# Nanobody replacements against a bacterial DUF86 domain-containing protein

The target, a bacterial DUF86 domain-containing protein: MKHPERVEDYLEHMVEAIDRAVSYLGPLNDVGALYQNPQVQDAVVRNIEVIGEAANHIQRMDPTFLEQHPELPWVELRGMRNKITHEYFDVDWQIVWGTVRTDLPILREQIRTLLIEQRHTHDQP

The starting nanobody, numbered sequentially along its chain: QLQLVESGGGLVQAGGSMRLSCAASRNINNFEIGWHRQAPGKQRELVAKIRGGTTYYADSVKGRFTISRDNTKNTVYLQMNSLKVEDTAVYYCAAEFRFNGSRYWGQGTQVTVSS

Computed backbone of the complex, before any changes:
């Protein structure tokens, strides 16, 4: 995998990971179906980790970017990876279900707004 | 870190109204925001919560209390009408980031309803 060179690349990785996680839950009727499906469990968890990894990379690459965009919950996003990694034994799938179905679509639109702003700023003289 | 500061508490007569405010130190759009209360000698209980446009109310306050938010001010409100003596409690604002369980509390504001 190529190493991204720009904040926009990591933002795009976050959007892609959200889209995959949402897509994987799409066919499931309820959280009970998620409990019974280890493949979807693993796939969703991996994409949530990607979101957290991308947020950590943005902070390392350009910590000023995070300070300039306090509308996103950067502290909590960066902690998503650590929470999953350290507490993997007892993942609360009810929380994962609610997060993917309700919270991630909101976050996705917030990130898309940032991408539009970054492209607009990039194009200005 | 997210800081929450409640205001608007005080003394009010039964049947009266009061509005509580919870001001957040940064954007709370991704959080579920709730009001909890703790009466003397009792456990803290959820009163109302809001996520996006969806609200929840405890049965004891339905029809009397309304939770709302102003995203431009990072503030959540609890409008309390038809107050009863049993509504007397310290009211706490809480914000939760659902996925990782991060929860932030304000220090509380006292509401006292006199008969």
């Amino acid at each position: 995998m190529k190493h991204p060179e720009r904040v926009e690349d990591y933002l795009e990785h976050m959007v892609e990971a959200i889209d995959r996680a949402v897509s994987y839950l799409g066919p499931l009727n309820d959280v009970g179906a998620l409990y019974q499906n280890p493949q979807v469990q693993d796939a969703v968890v991996r994409n949530i980790e990607v979101i957290g990894e991308a947020a950590n990379h943005i902070q390392r690459m350009d910590p000023t970017f995070l300070e300039q965009h306090p509308e996103l919950p950067w502290v909590e996003l960066r902690g998503m990876r650590n929470k999953i990694t350290h507490e993997y034994f007892d993942v609360d799938w009810q929380i994962v279900w609610g997060t993917v179905r309700t919270d991630l679509p909101i976050l996705r639109e917030q990130i898309r707004t940032l991408l539009i702003e970054q492209r607009h700023t990039h194009d200005q003289p | 870190q997210l800081q929450l500061v409640e205001s608007g508490g005080g003394l009010v007569q039964a049947g009266g109204s009061m509005r509580l405010s919870c001001a957040a130190s940064r954007n709370i759009n991704n959080f579920e925001i709730g009001w909890h209360r703790q009466a003397p000698g009792k456990q803290r209980e959820l009163v109302a919560k809001i996520r996006g446009g969806t609200t929840y109310y405890a049965d004891s306050v339905k029809g009397r209390f309304t939770i709302s938010r102003d995203n431009t001010k990072n503030t959540v409100y609890l409008q309390m009408n038809s107050l009863k003596v049993e509504d007397t409690a310290v009211y706490y604002c809480a914000a939760e980031f659902r996925f990782n369980g991060s929860r932030y509390w304000g220090q509380g504001t006292q509401v006292t309803v006199s008969s």

All structures and binding effects described here are computed predictions, not measurements.

## The binder's aromatic rings at positions 31 and 97

Can an arginine stand in for a phenylalanine in CDR3, as in F97R?

Result: This candidate is a far poorer predicted binder than the start, which remains the running best. The binder's F97 rests against target P73, E76 and M80, and with arginine no reliable complex emerges. Although arginine could in principle pair with E76, its charge probably suits the nonpolar proline and methionine badly.

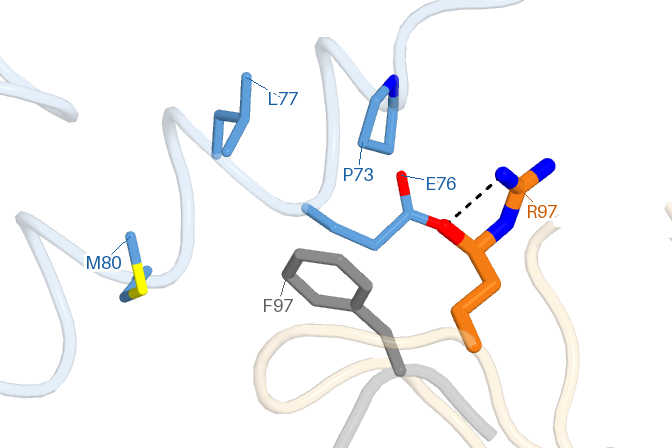
F97R beside target P73, E76, L77 and M80, with the old side chain gray, the new one orange and target residues blue. Here and below, any dashes link polar atoms that lie close in one sampled model; the text follows the consensus of the predictions, so the two can differ.

What if position 97 stays hydrophobic while CDR1 takes a proline, in F31P/F97L?

Result: Predicted binding is again far poorer. Both original rings lie against target P73 and E76, and without them the nanobody has no clear placement. Leucine lacks a flat face and proline restricts the backbone, so either replacement could be responsible.

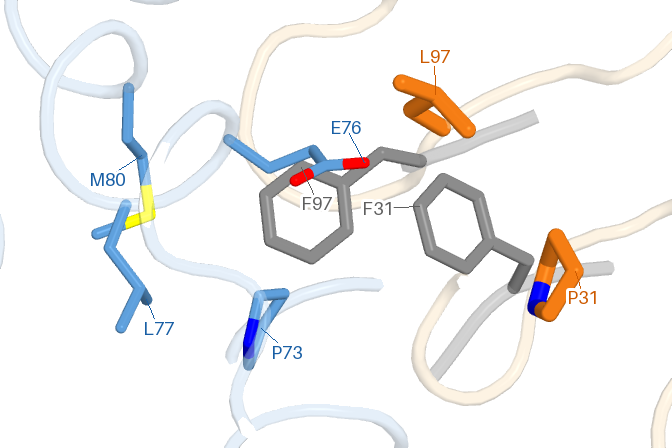
F31P/F97L with target P73, E76, L77 and M80.

How does the same leucine fare in R26M/F97L?

Result: This pair also makes a much poorer predicted binder, with no dependable binding geometry. Uncharged methionine cannot reproduce the salt bridge from binder R26 to target E76. That loss may add to the loss of the F97 ring, but their shares cannot be separated.

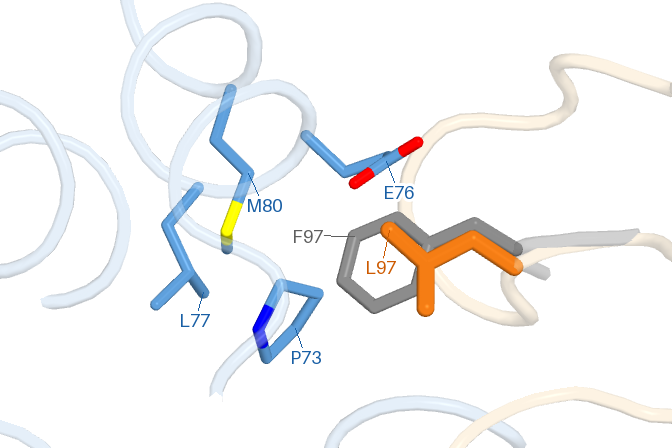
F97L near target P73, E76, L77 and M80, with the candidate overlaid on the earlier design's pose.

## The flanks of CDR3 and CDR1

What happens when CDR3 gives up one side chain and enlarges another, in R98G/S102L?

Result: The candidate is a poorer predicted binder than the start. Binder R98 lies along target I95 and G98 and forms a salt bridge with D103, whereas glycine only grazes target I95 and T99. The new L102 reaches target E76, where serine had no lasting contact, and binder R51 gains contact with target G98 and a hydrogen bond to T99. These additions apparently do not offset the cost of the pair.

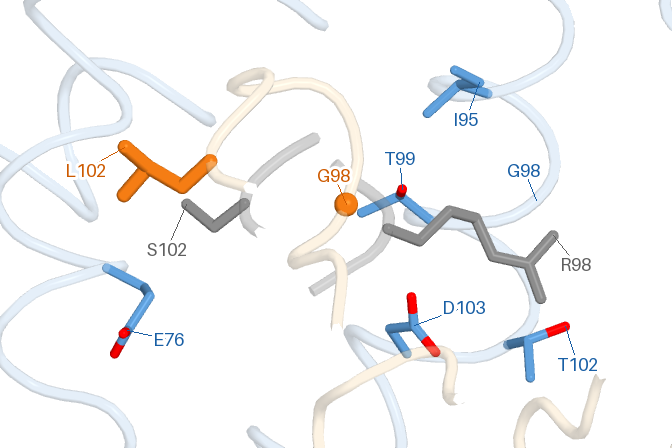
R98G/S102L with target E76, I95, G98, T99, T102 and D103.

Do two smaller side chains in CDR1, N29A/I33V, make a difference?

Result: They give a better predicted binder, which becomes the running best. Binder N29 brushes target Q110, and alanine lightly meets both I106 and Q110. Position 33 has no steady partner before or after, and binder F97 loses its contact with target P73. The contacts do not explain the gain.

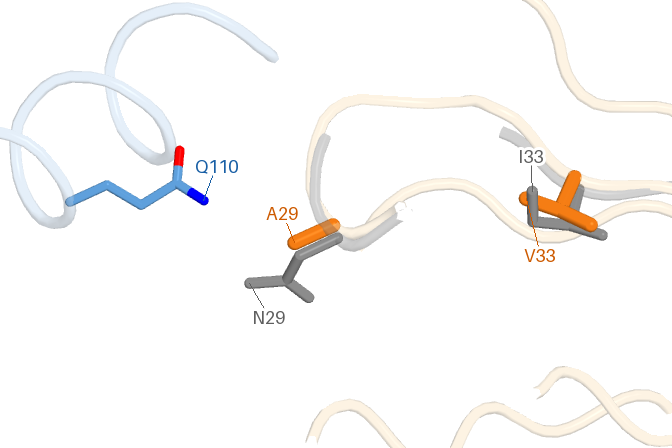
N29A/I33V with target Q110.

## Contacts around target D103, M80 and P73

With N29A/I33V carried forward, what comes of R51K/F97I?

Result: Predicted binding is poorer than for the running best. In CDR2, lysine keeps R51's salt bridge to target D103 but gives up its contact with T102. Binder I97 meets target P73 and E76, where the ring met E76 and M80. Binder F99 also shifts, leaving target I48, K83 and I84 for E76, L77 and D103, which may seat its ring less well.

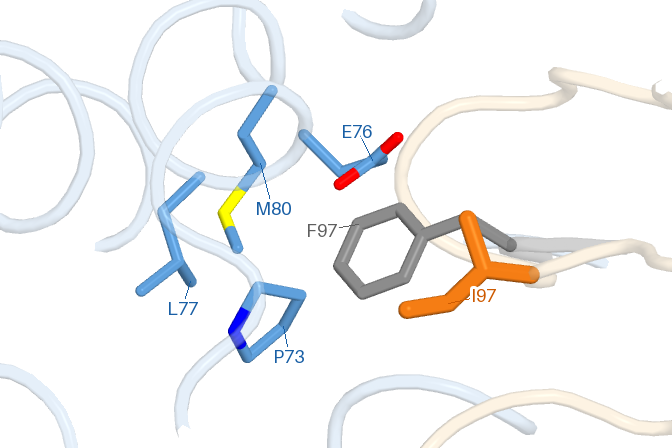
F97I with target P73, E76, L77 and M80.

How does the interface respond to a tyrosine in CDR2 and a glycine in CDR3, R51Y/N100G?

Result: The nanobody becomes a far poorer predicted binder and cannot be placed with confidence. Tyrosine lacks the charge that pairs R51 with target D103. Glycine removes the side chain of N100, a residue that hydrogen-bonds to the backbone of target E76 and leans on K83. Either loss could matter.

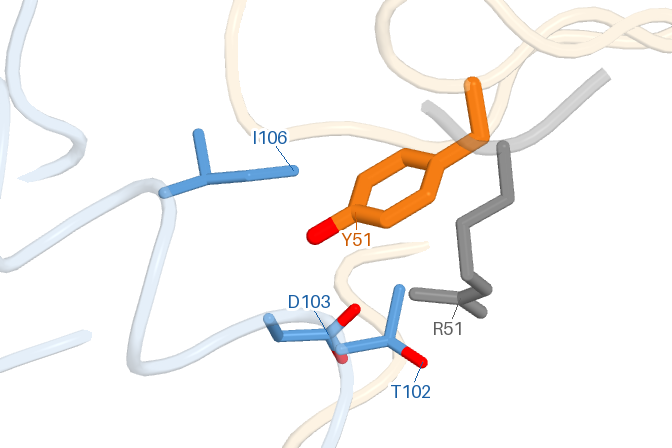
R51Y with target T102, D103 and I106.

What about small polar residues side by side in CDR1, N30S/F31N?

Result: This is a much poorer predicted binder, with no well-defined complex. Binder N30 touches target P73 and hydrogen-bonds to Q110, while F31 covers target E76. Serine may be too short for that bond, and asparagine offers little of the ring's nonpolar surface.

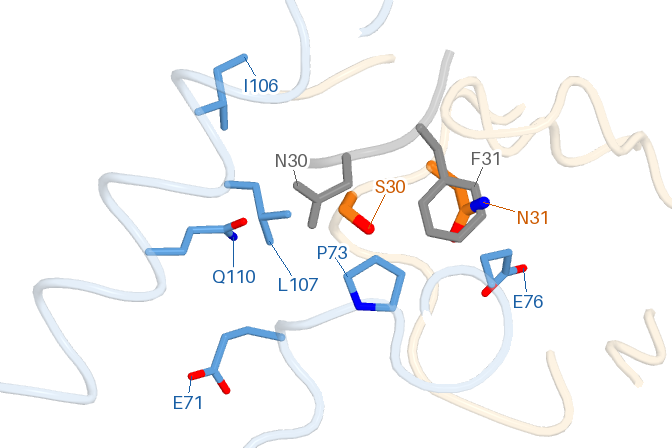
N30S/F31N with target E71, P73, E76, I106, L107 and Q110.

Suppose lysine at 51 is paired with leucine at 97: how does R51K/F97L do?

Result: It is far poorer in predicted binding than the running best. The contacts of R51 with target T102 and D103, and of F97 with target E76 and M80, give way to an uncertain placement. This candidate differs from R51K/F97I only at position 97, so alongside K51, isoleucine's shape seems better tolerated than leucine's.

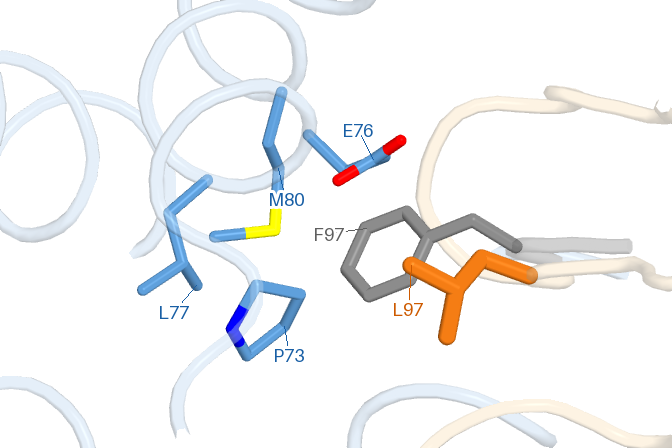
F97L with target P73, E76, L77 and M80.

What does a proline do in CDR3, as N100P alone?

Result: Predicted binding is about the same, and the running best keeps N100. Proline loses the hydrogen bond to the backbone of target E76 but nestles against E76, G79, M80 and K83. Elsewhere, binder F97 trades target M80 for P73, R26 reaches target V75, and F99 reaches target I95. The added packing plausibly balances the missing bond.

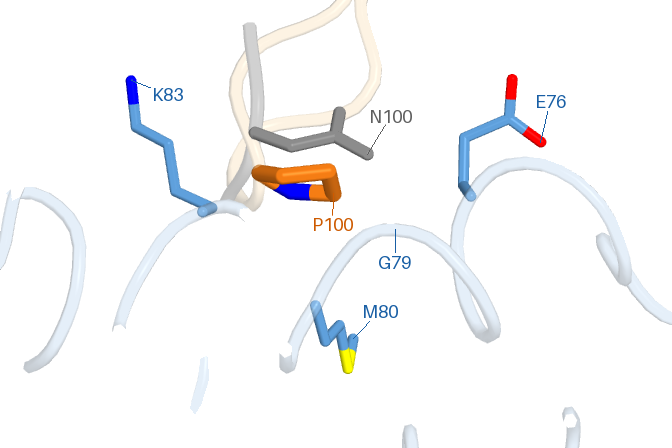
N100P with target E76, G79, M80 and K83.

## Loop residues facing the target's helices

Can CDR3 carry two adjacent positive charges, as in R98K/F99R?

Result: A far poorer predicted binder emerges, without a trustworthy pose. Lysine retains the charge that R98 presents to target D103. The change at 99 is more drastic, since F99 sits among target I48, M80, K83, I84 and T99. A charge in that largely nonpolar site is the likelier problem, though this pair alone cannot show it.

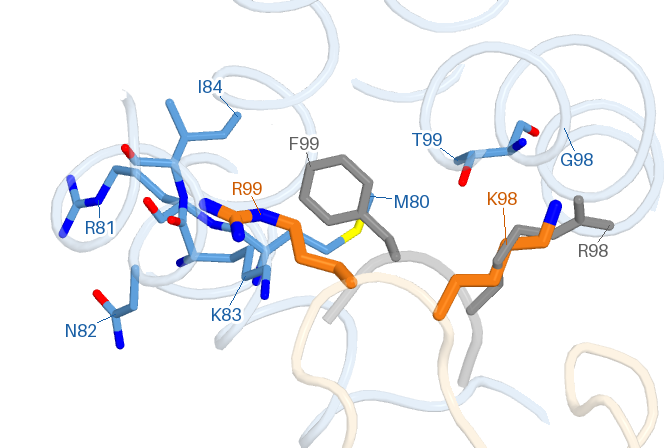
R98K/F99R overlaid on the earlier design's pose, near target residues including M80, K83, I84 and T99.

What follows from glycine in CDR1 and leucine in CDR2, A29G/R51L?

Result: Predicted binding is much poorer, and the complex is ill defined. Leucine might mimic R51's contact with target T102, but it cannot form the salt bridge to D103. Binder A29 only skims target I106 and Q110, although glycine there could also loosen the loop.

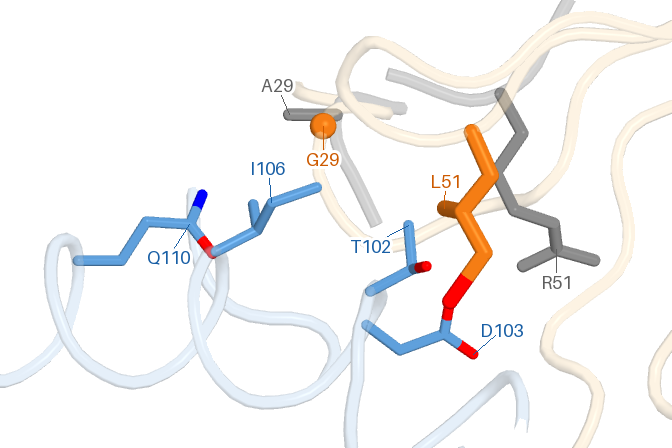
A29G/R51L with target T102, D103, I106 and Q110.

How does the target receive the added nonpolar surface of R26Y/G52I?

Result: The candidate is a far poorer predicted binder that finds no convincing position. Tyrosine cannot keep R26's salt bridge with target E76. Binder G52 just reaches target I106, and a branched side chain there may crowd the helix or strain CDR2.

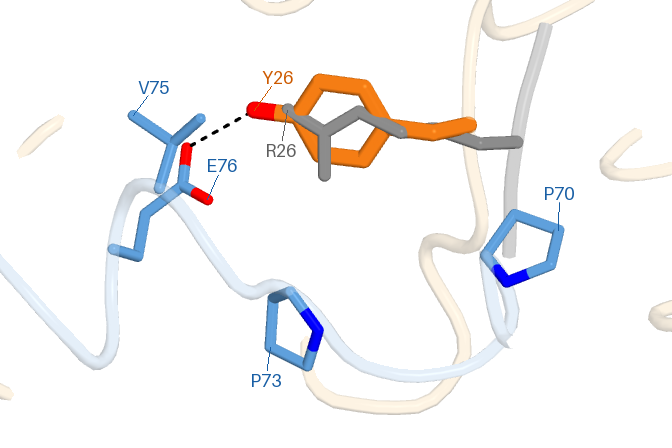
R26Y with target P70, P73, V75 and E76.

## The ends of CDR2 and CDR3

What is the effect of exchanging two tyrosines, in Y56D/Y104V?

Result: This is a better predicted binder, and both replacements join N29A/I33V in the running best. Position 56 has no persistent target contact with either side chain, and valine drops Y104's hydrogen bond to target E76. Meanwhile, binder F97 regains target P73 and R98 adds target T99. CDR3 may settle more favorably, but the contacts give no firm explanation, and neither replacement can take the credit alone.

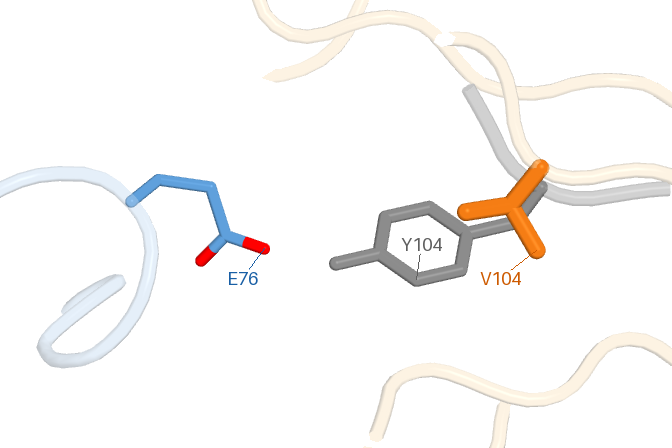
Y104V with target E76.

## Position 98 and the CDR1 loop

On this background, how do two nonpolar replacements, N30P/R98I, perform?

Result: They yield a far poorer predicted binder whose placement is unresolved. Proline cannot supply N30's hydrogen bond to target Q110 and may reshape the loop beside target P73. Isoleucine has neither the charge nor the reach of R98, which spans target I95, G98 and T99 and pairs with D103. Both could contribute.

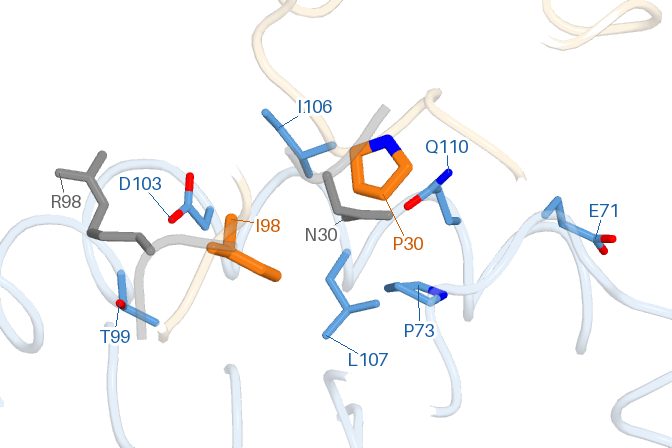
N30P/R98I with target E71, P73, T99, D103, I106, L107 and Q110.

And what does R98K do by itself?

Result: The candidate is a better predicted binder and takes over as the running best. Lysine makes only slight contact with target I95 and D103, losing arginine's packing and salt bridge, while binder R51 gains contact with target G98. Perhaps lysine keeps a useful charge nearby while leaving R51 more room, though the contacts do not settle this. The outcome also points toward F99R as the trouble in R98K/F99R, albeit on a different background.

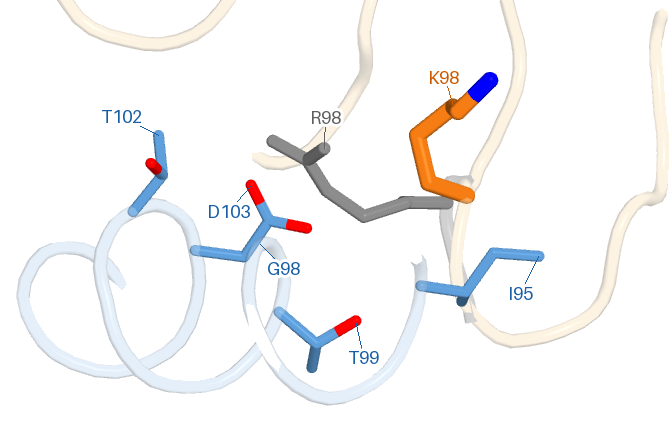
R98K with target I95, G98, T99, T102 and D103.

Where do an acid and an aromatic ring in CDR1, N27D/A29Y, leave the design?

Result: It is a much poorer predicted binder with no reliable fit, so the running best stands. Binder N27 lies against target E71, which would probably repel an aspartate. Tyrosine may also be too bulky where A29 lightly touches target I106 and Q110.

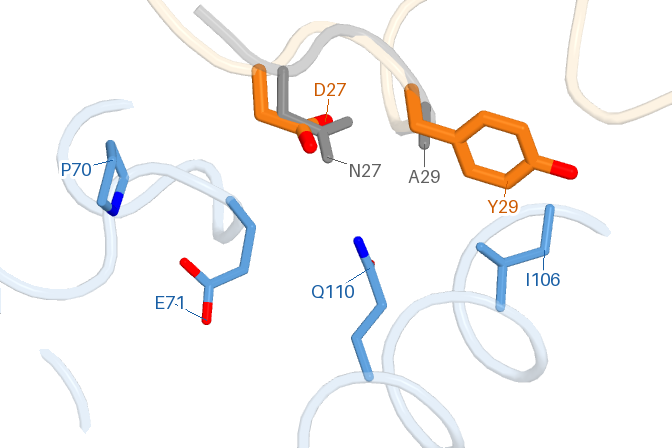
N27D/A29Y with target P70, E71, I106 and Q110.

## The interface as a whole

The best design overall carries N29A/I33V/Y56D/R98K/Y104V. It is a far better predicted binder than the start, and its interface is modelled with confidence.

Its sequence: QLQLVESGGGLVQAGGSMRLSCAASRNIANFEVGWHRQAPGKQRELVAKIRGGTTDYADSVKGRFTISRDNTKNTVYLQMNSLKVEDTAVYYCAAEFKFNGSRVWGQGTQVTVSS

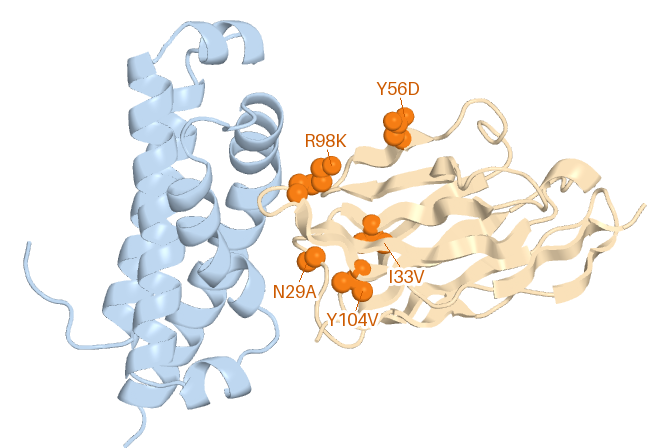
The final complex, with the target pale blue, the binder pale orange and side chains that differ from the start as orange spheres.

The predictions favor an aromatic core on the binder: F99 among target I48, M80, K83, I84 and T99, F97 against target E76 and M80, and F31 against target E76. Every candidate that loses one of these rings fares worse, although only F97R tests such a loss alone.

Around that core, they favor arginines facing the target's acids, R26 for E76 and R51 for D103. Neutral polar side chains suit the CDR1 edge, with N27 beside target E71 and N30 hydrogen-bonding to target Q110. Binder position 98 does better with lysine than arginine, and position 100 accepts either asparagine's hydrogen bonding or proline's packing. A29 with V33, and D56 with V104, are favored as pairs despite having little direct contact with the target.

The predictions argue against arginine at binder position 97. On the less certain evidence of paired replacements, they also discourage aliphatic side chains at 97, a charge at 99, uncharged residues at 26, 51 or 98, an acid at 27, bulk at 29 or 52, and proline at 30 or 31.